The target is a transposase from Erysipelotrichales, possibly a single domain of the protein, and the binder is a 116-residue nanobody (VHH). All structures and outcomes described here were computed, and real binding may differ.

Target sequence: QNKTCHRQAVSDTMADKAIEYSKTIYSGCDKDDIEVLILQRFIKKLNEDMAEAERTIGEIIKLAQELPDFNIIKSIPGIGDNLAARIIAELGDMTRFKKKNELVAFAGLDPRISESGQNDGDHMHITKKGNKRLRCLLYLAVTCSIRLKRDDNSIKDFYIKKKQQSNPMCSKAAKTACASKLVRIIYSMCKTGELYQYNK

Starting nanobody sequence: EVQLQASGGGLVQAGGSLRLSCAASRSLSFFKIWGWYRQAPGKQRELVASISSWGDTNYPDSVKGRFAISRDNAENTVYLQMNSLKPEDTAVYYCNTRANQYLEFWGQGTQVTVSS

The two are predicted to dock like this:
């Protein structure tokens, strides 16, 4: 799971540092009194930062809900309000992508062709160019999608196929291949205006 | 709520030209596809032109080459340029738009009459 996509605001890092500091605290003082005061102040700041981040995400979701692609992207298994809004923010105006592969390249999910001519069957190697934030969001969406307990999910079907083929992919490679498939699905759905439909 | 205001209809002689306008109450970027339909007395409503957000257009054979759909995002307006008009083009013309497969809006009709 990509920690950068799930990390709360910078204040979580500050709380971790405060905890480490309290473990090295002054031995010449009442440890409980000083450690409690320092920790309470950092916890208060963390809570304030978390509340502000939640309000900001909520405002982004409200704005995204007015965009035509929000309900389209949200209809994909594993993508909720938060993730749909963040993906839309990174995609921008999709009409600038005249072909499906242009969006795939923008996300940095183009297959890499081996110079030796070898392919790992259906295994995909990405170029590592492009929008890193979008790629992270797509990877997160895949992770959420394959964890769902529903059978009408072509992303999960594709992941299972990659894990069960004669030369199985490792989980990270399989999820990356799913991310490439997901961004192609997003392009097609947004271009036609159709909500997600399961096709095995 | 979205409102579409169609205008530009009227009486024109065969062979003439007419330009219909459909002004939207919201930015055209909210919608995926725009269309013009027409309905003659006693006939079913039929598509005469459509244009997508990607710029893809579609025309039935009866008007292909004579009608052209376009849009002006700055004016939130979609146009239908009708050239080489025939008496058979006489109908009430309606504009339409869709944001997705379930969210569709229609304008009021504007009469186009082509005389012999």
């Amino acid at each position: 799971q990509n920690k950068t996509c799930h990390r709360q605001a910078v204040s979580d890092t500050m709380a971790d540092k405060a905890i480490e500091y309290s473990k090295t605290i002054y031995s010449g003082c009442d440890k409980d009194d000083i450690e409690v005061l320092i920790l309470q102040r950092f916890i208060k700041k963390l809570n304030e930062d978390m509340a502000e981040a939640e309000r900001t995400i909520g405002e982004i979701i409200k704005l995204a809900q007015e965009l035509p692609d929000f309900n389209i992207i949200k209809s994909i298994p594993g993508i909720g309000d938060n993730l749909a809004a963040r993906i839309i923010a990174e995609l921008g105006d999709m009409t600038r992508f005249k072909k499906k592969n242009e969006l795939v390249a923008f996300a940095g999910l183009d297959p890499r062709i081996s110079e030796s001519g070898q392919n790992d069957g259906d295994h995909m190697h990405i170029t590592k160019k492009g929008n890193k934030r979008l790629r992270c969001l797509l990877y997160l969406a895949v992770t959420c999608s394959i964890r769902l307990k529903r059978d009408d999910n072509s992303i999960k079907d594709f992941y299972i196929k990659k894990k069960q083929q004669s030369n199985p992919m490792c989980s990270k490679a399989a999820k990356t291949a799913c991310a490439s498939k997901l961004v192609r699905i997003i392009y097609s759905m947004c271009k036609t205006g159709e909500l997600y439909q399961y096709n095995k | 709520e979205v409102q579409l205001q169609a205008s530009g209809g009227g009486l024109v002689q065969a062979g003439g030209s007419l330009r219909l306008s459909c002004a939207a109450s919201r930015s055209l970027s909210f919608f995926k596809i725009w269309g013009w339909y027409r309905q003659a007395p006693g006939k079913q409503r039929e598509l005469v032109a459509s244009i997508s957000s990607w710029g893809d257009t579609n025309y039935p054979d009866s008007v292909k080459g004579r009608f052209a759909i376009s849009r002006d995002n700055a004016e939130n307006t979609v146009y239908l340029q009708m050239n080489s008009l025939k008496p058979e083009d006489t109908a009430v013309y309606y504009c339409n738009t869709r944001a997705n497969q379930y969210l569709e809006f229609w304008g009021q009709g504007t009469q186009v009459t082509v005389s012999s």

The site comprises two largely helical stretches of the target, Q65 to I72 and Y187 to Q197, together with M94, T95 and F97. It mixes acidic, basic and nonpolar side chains and includes a loop beginning at G193. Residues are numbered sequentially along each chain, without an antibody numbering scheme. The starting design, which served as the first lead, could not be placed confidently on the target.

## Trial 1: N100S/Q101R

N100S/Q101R shortened one polar CDR3 side chain and made its neighbour positively charged. Neither original residue had an assignable contact. With these edits in place, predicted binding was weaker than for the current lead. The variant also lacked a reliable pose, so no contact explained the decline.

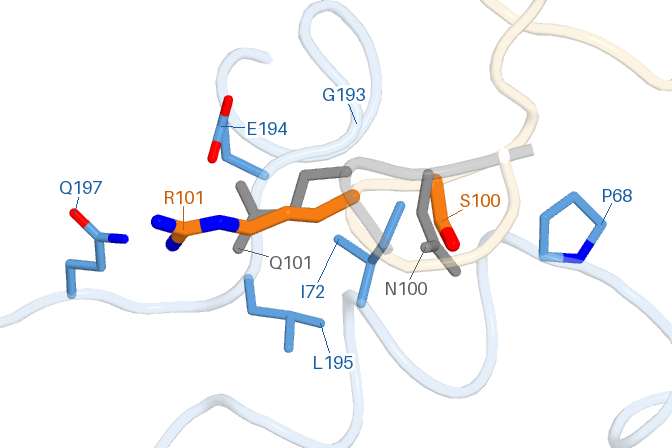
Binder edits N100S/Q101R near target G193, E194 and L195, with old side chains in gray, new ones in orange and target residues in blue. Throughout, dashed lines are the polar contacts of just the one model drawn; a bond that most other predictions lack is treated as absent in the text.

## Trial 2: A99M/Q101F

A99M/Q101F introduced two large hydrophobic side chains into CDR3, at positions with no established partners. The resulting binder was predicted to grip the target less well. Its placement remained uncertain, and the pair was dropped.

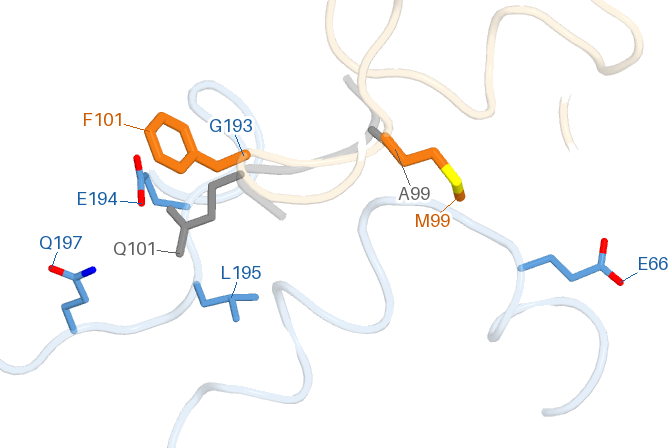
Binder edits A99M/Q101F with target E66, G193, E194 and L195.

## Trial 3: S53T/Y102L

S53T/Y102L added a methyl group in CDR2 and removed an aromatic ring from CDR3, again where contacts were undefined. Computed binding was essentially unaltered. No dependable pose emerged, and the current lead was retained.

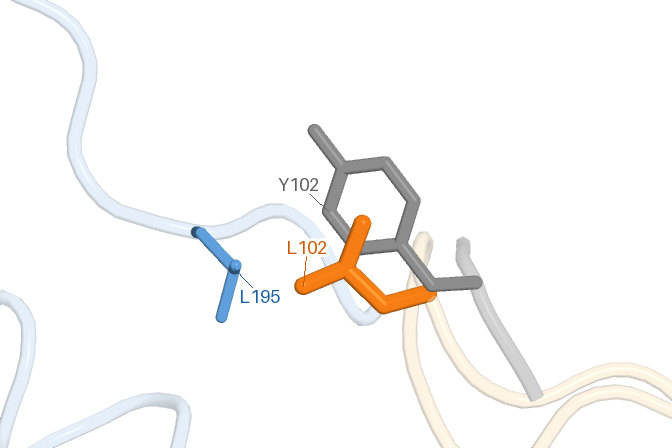
Binder edit Y102L beside target L195.

## Trial 4: K32Y/W54V

K32Y/W54V replaced a CDR1 lysine with tyrosine and a CDR2 tryptophan with the much smaller valine. Neither old residue had a known partner. With both in place, binding was expected to be weaker than for the current lead. Without a settled pose, the loss could not be traced to either edit.

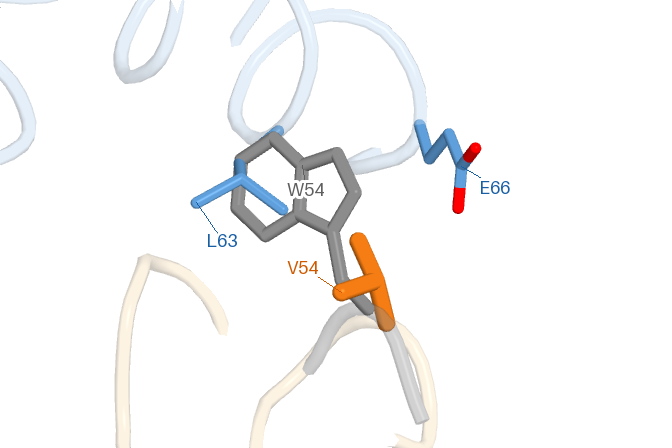
Binder edit W54V near target L63 and E66, with the old binder laid onto the new pose.

## Trial 5: R26N/S29I

R26N/S29I removed a positive charge and added a branched hydrophobic side chain in CDR1, whose contacts were likewise unresolved. This binder was predicted to hold the target about as well as the current lead. It still had no trustworthy placement, and the starting sequence stood.

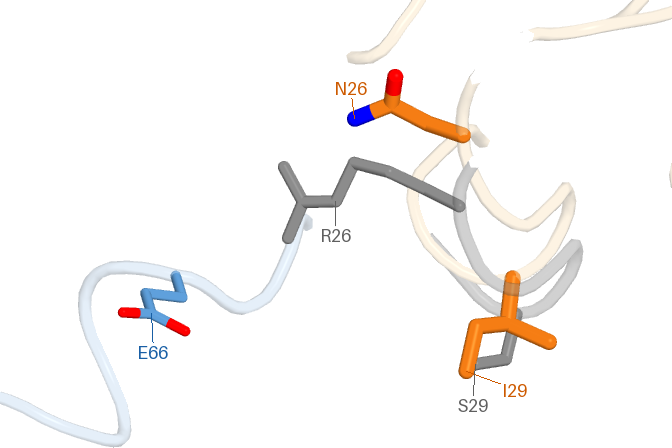
Binder edits R26N/S29I near target E66.

## Trial 6: F30L/W54F

F30L/W54F made two aromatic residues smaller while keeping them hydrophobic, one in CDR1 and one in CDR2. Neither had defined contacts beforehand. The computation gave far tighter binding, and this variant became the current lead.

The nanobody now adopted a confident pose. Binder L30 lay against target E66, while F54 nestled among target M94, T95, Y187, C190 and K191. Those side chains, including the hydrocarbon stem of the lysine, offer a largely nonpolar surface that may accommodate a phenyl ring better than the wider indole. This trial alone could not apportion the gain between the edits.

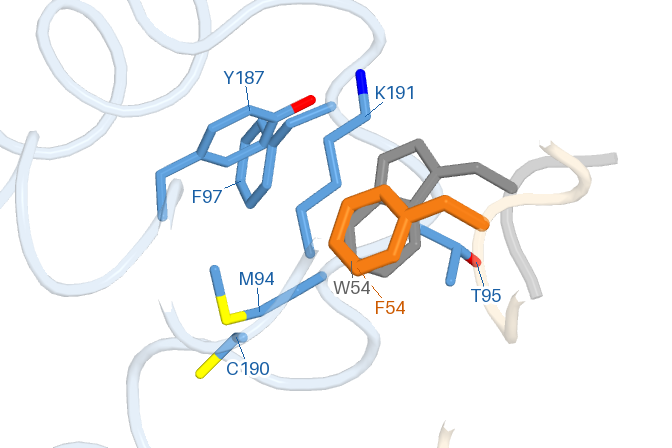
Binder edit W54F among target M94, T95, F97, Y187, C190 and K191.

## Trial 7: F54R/Q101H

F54R/Q101H altered both the ring in that nonpolar patch and a CDR3 glutamine that rested against target E194 and L195 and hydrogen-bonded to the L195 backbone. With these edits, predicted binding was far weaker than for the current lead, and the confident pose disappeared. Arginine would bring a positive charge into nonpolar surroundings next to target K191, and histidine might not reproduce the glutamine's hydrogen bond. Either could have been responsible.

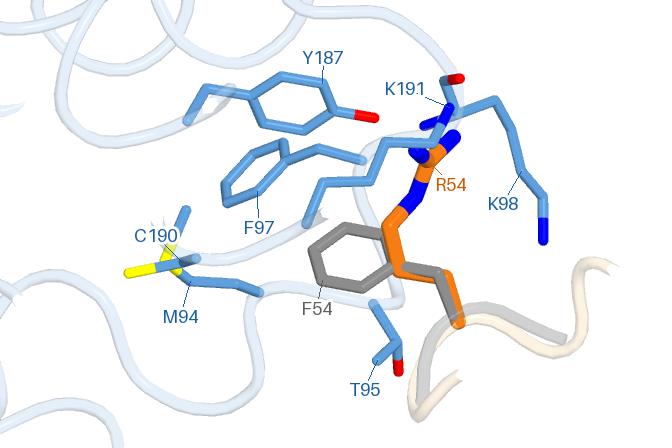
Binder edit F54R near target M94, T95, Y187, C190 and K191, with the variant laid onto the earlier design's pose.

## Trial 8: L30F

L30F restored the original phenylalanine where leucine had packed against target E66. The binder was predicted to grip less well, so L30 stayed. F30 met the same target residue, leaving the difference unexplained by contacts. However, this variant differed from the start only by W54F and still had a defined interface, which suggested that F54 was enough to establish the pose.

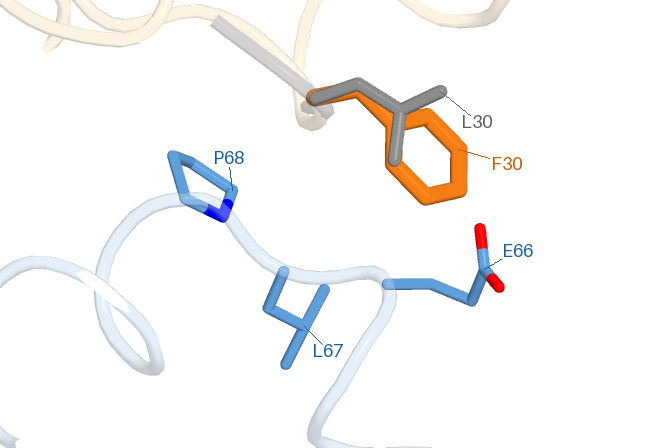
Binder edit L30F beside target E66, L67 and P68.

## Trial 9: R26T/S52A

R26T/S52A changed a CDR1 arginine that formed a salt bridge with target E66 and a CDR2 serine that only grazed target K191. Computed binding was about the same, and the current lead was kept. T26 made no persistent contact, while A52 brushed K191 as serine had. The salt bridge therefore appeared dispensable, perhaps because exposed charges are already well satisfied by water.

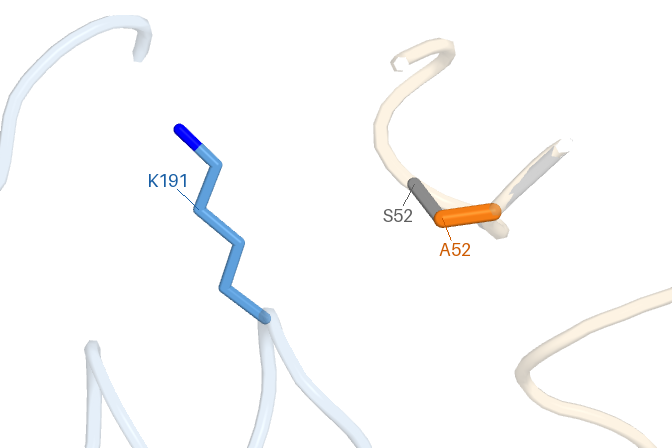
Binder edit S52A near target K191.

## Trial 10: Q101T/Y102L

Q101T/Y102L shortened two CDR3 residues on the target loop: Q101 had packed against E194 and L195 and bonded to the L195 backbone, and Y102 had leaned on L195. With this pair in place, modelled binding was weaker than for the current lead.

T101 still touched E194 and formed a backbone-to-backbone hydrogen bond with target G193, but no longer engaged L195. Binder L102 kept its contact with L195, while F54 lost its packing against target C190. Threonine was probably too short to replace glutamine, although the second edit may have contributed.

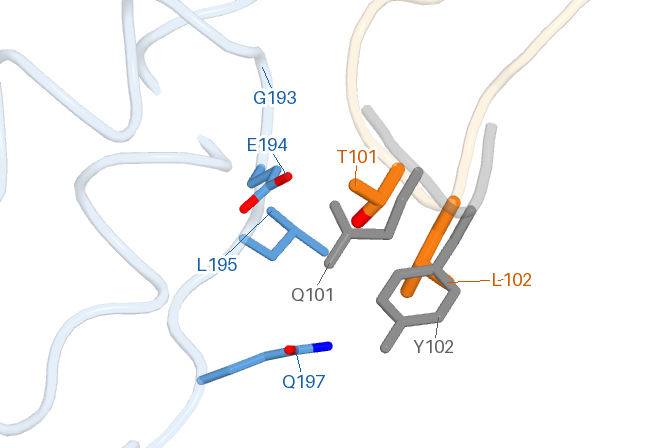
Binder edits Q101T/Y102L along target G193, E194, L195 and Q197.

## Trial 11: A99R

A99R lengthened a CDR3 alanine that had only marginal contact with target P68, I72 and G193. The binder was predicted to grip the target better and became the current lead. R99 packed against P68 and hydrogen-bonded to the backbone of target E66 and L67. Arginine probably suited this spot because its long stem can lie against proline while its guanidinium group donates hydrogen bonds to exposed carbonyls near a helix end.

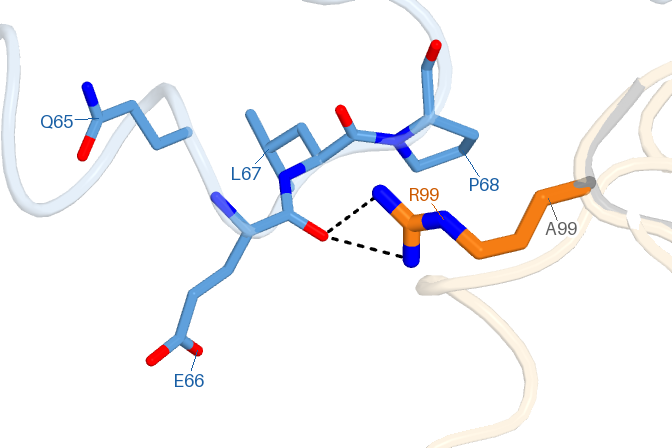
Binder edit A99R with target Q65, E66, L67 and P68.

## Trial 12: L30F/L103S

L30F/L103S returned phenylalanine to the position against target E66 and put serine in place of a CDR3 leucine that had no stable target contact. The calculation indicated tighter binding, and both edits were carried forward.

F30 still packed against E66 and S103 made no lasting contact, but binder R99 gained a hydrogen bond to the backbone of target Q65. Since L30F alone had been unfavorable in trial 8, its effect may depend on the presence of R99, or L103S may have helped indirectly by adjusting CDR3. The trials did not distinguish these possibilities.

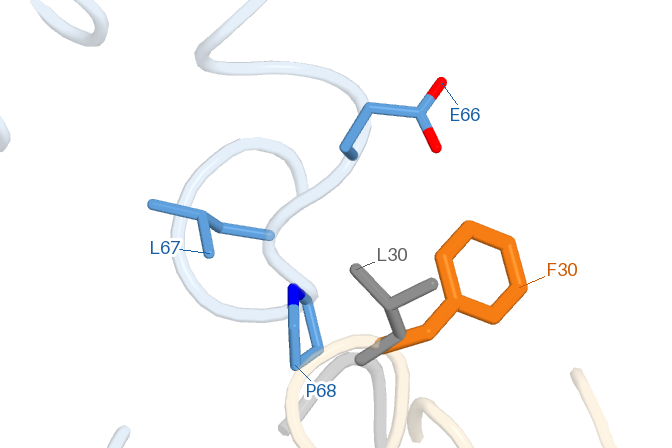
Binder edit L30F next to target E66, L67 and P68.

## Trial 13: Q101G

Q101G removed the side chain that packed against target E194 and L195 and bonded to the L195 backbone. With glycine in place, predicted binding was far weaker than for the current lead.

G101 made only a backbone hydrogen bond with target G193, and a new contact between binder N100 and target I72 did not compensate. This single edit pointed to Q101 as an anchor, with glycine's flexibility a possible further cost. It was also consistent with the declines seen in pairs containing arginine, phenylalanine, histidine or threonine here.

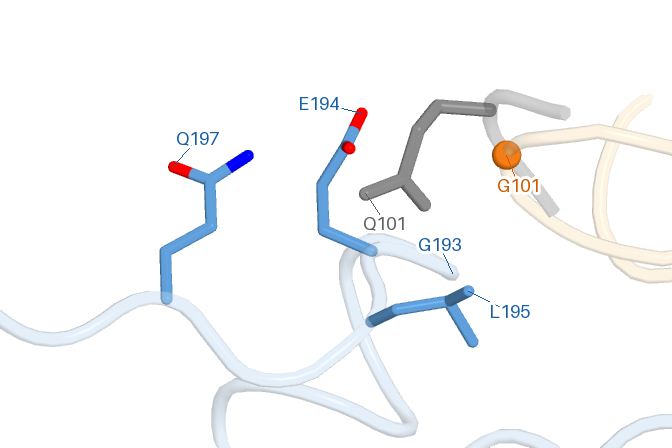
Binder edit Q101G beside target G193, E194, L195 and Q197.

## Trial 14: E104Q

E104Q neutralized a CDR3 glutamate that had no sustained contact with the target. The binder was expected to grip about equally well, and the edit was not adopted. Q104 also stayed clear of the target, so charge at this position seemed to matter little.

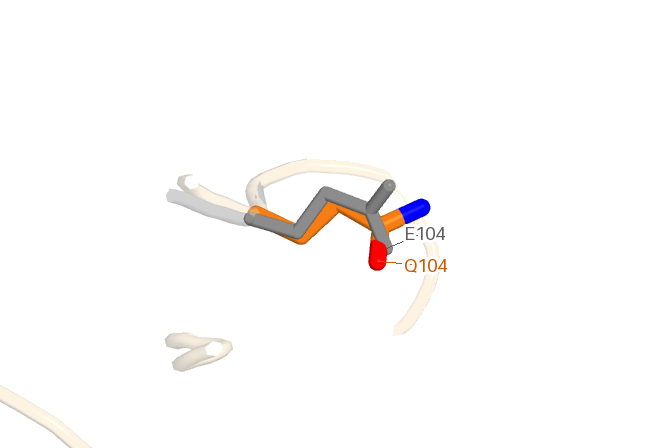
Binder edit E104Q, with no target residue close enough to be drawn.

## Trial 15: F30P/D56E

F30P/D56E replaced the CDR1 ring against target E66 and lengthened a CDR2 aspartate that formed a salt bridge with target K191. Computed binding was far weaker, and the variant could no longer be placed with confidence. Proline may have distorted CDR1 by restricting its backbone, or glutamate may have fitted poorly against K191 despite keeping the charge. Neither edit was tested alone.

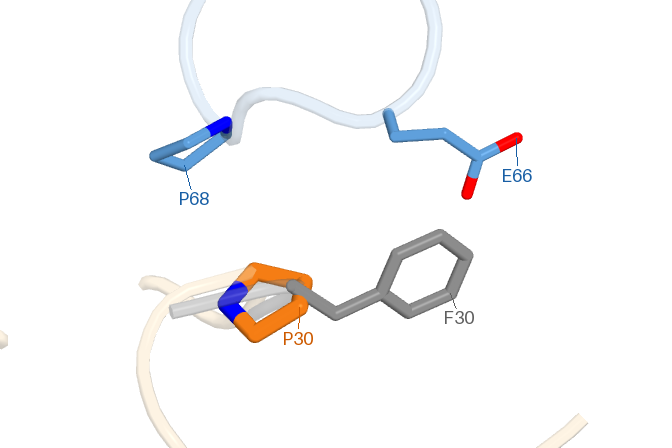
Binder edit F30P near target E66 and P68.

## Trial 16: R26D/S29R

R26D/S29R reversed the charge of the arginine paired with target E66 and enlarged a CDR1 serine that lightly touched target E66, L67 and P68. With these edits, predicted binding was weaker than for the current lead.

D26 had no steady partner, and R29 only skimmed P68. Binder R99 also lost its packing on P68 and its hydrogen bonds to the backbone of target Q65 and E66. Because removing the salt bridge had been tolerated in trial 9, likelier causes were repulsion between D26 and E66 or displacement of R99 by the new arginine.

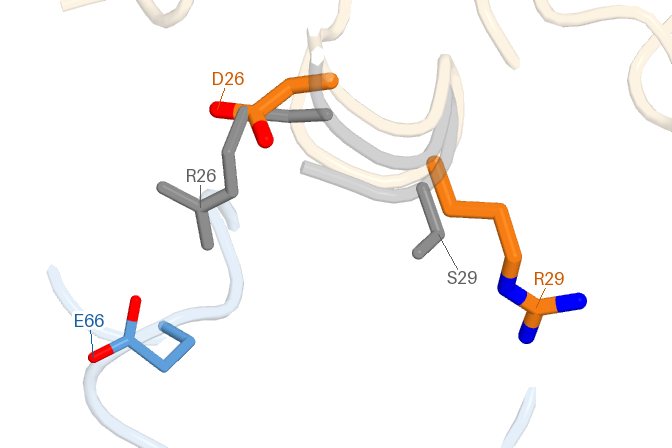
Binder edits R26D/S29R near target E66.

## Final design and requirements of the site

The best design overall came from trial 12. It carried W54F, A99R and L103S, with position 30 back at phenylalanine. Its predicted binding was far stronger than that of the start, and its interface was modelled with confidence.

Final nanobody sequence: EVQLQASGGGLVQAGGSLRLSCAASRSLSFFKIWGWYRQAPGKQRELVASISSFGDTNYPDSVKGRFAISRDNAENTVYLQMNSLKPEDTAVYYCNTRRNQYSEFWGQGTQVTVSS

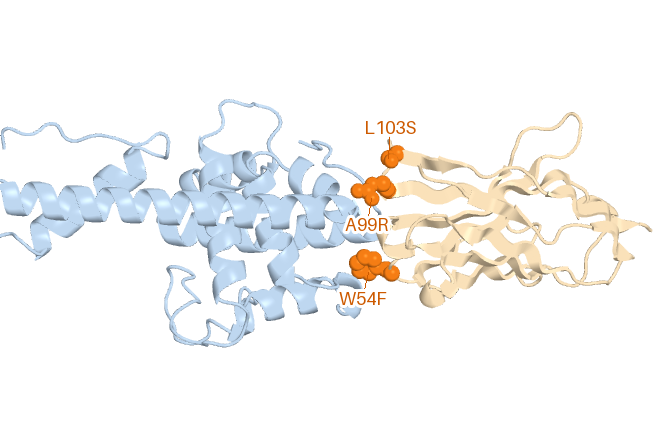
The whole final complex, with the target in pale blue, the binder in pale orange and side chains that differ from the start as orange spheres.

The predictions favored three main features in the binder. Position 54 did best with phenylalanine, seated among target M94, T95, Y187, C190 and K191. Position 99 benefited from arginine, long enough to pack on target P68 and bond to the backbone of Q65 and E66. Position 101 favored glutamine, which both packed along target E194 and L195 and bonded to the L195 backbone.

Around these, binder N100 and Y102 lay against target L195, and D56 paired with target K191. Binder K32 formed a salt bridge with target D69, bonded to the C190 backbone and packed against P68, I72, C190 and G193. None of these binder residues was changed alone, so their individual importance remained uncertain. Position 30 accepted leucine or phenylalanine against target E66, while positions 26, 52 and 104 tolerated the neutral replacements tried on a posed lead.

The predictions argued most directly against tryptophan at 54 and removal of the side chain at 101. On the weaker evidence of paired edits, they also disfavored valine or arginine at 54, other replacements at 101, proline at 30 with glutamate at 56, and aspartate at 26 with arginine at 29.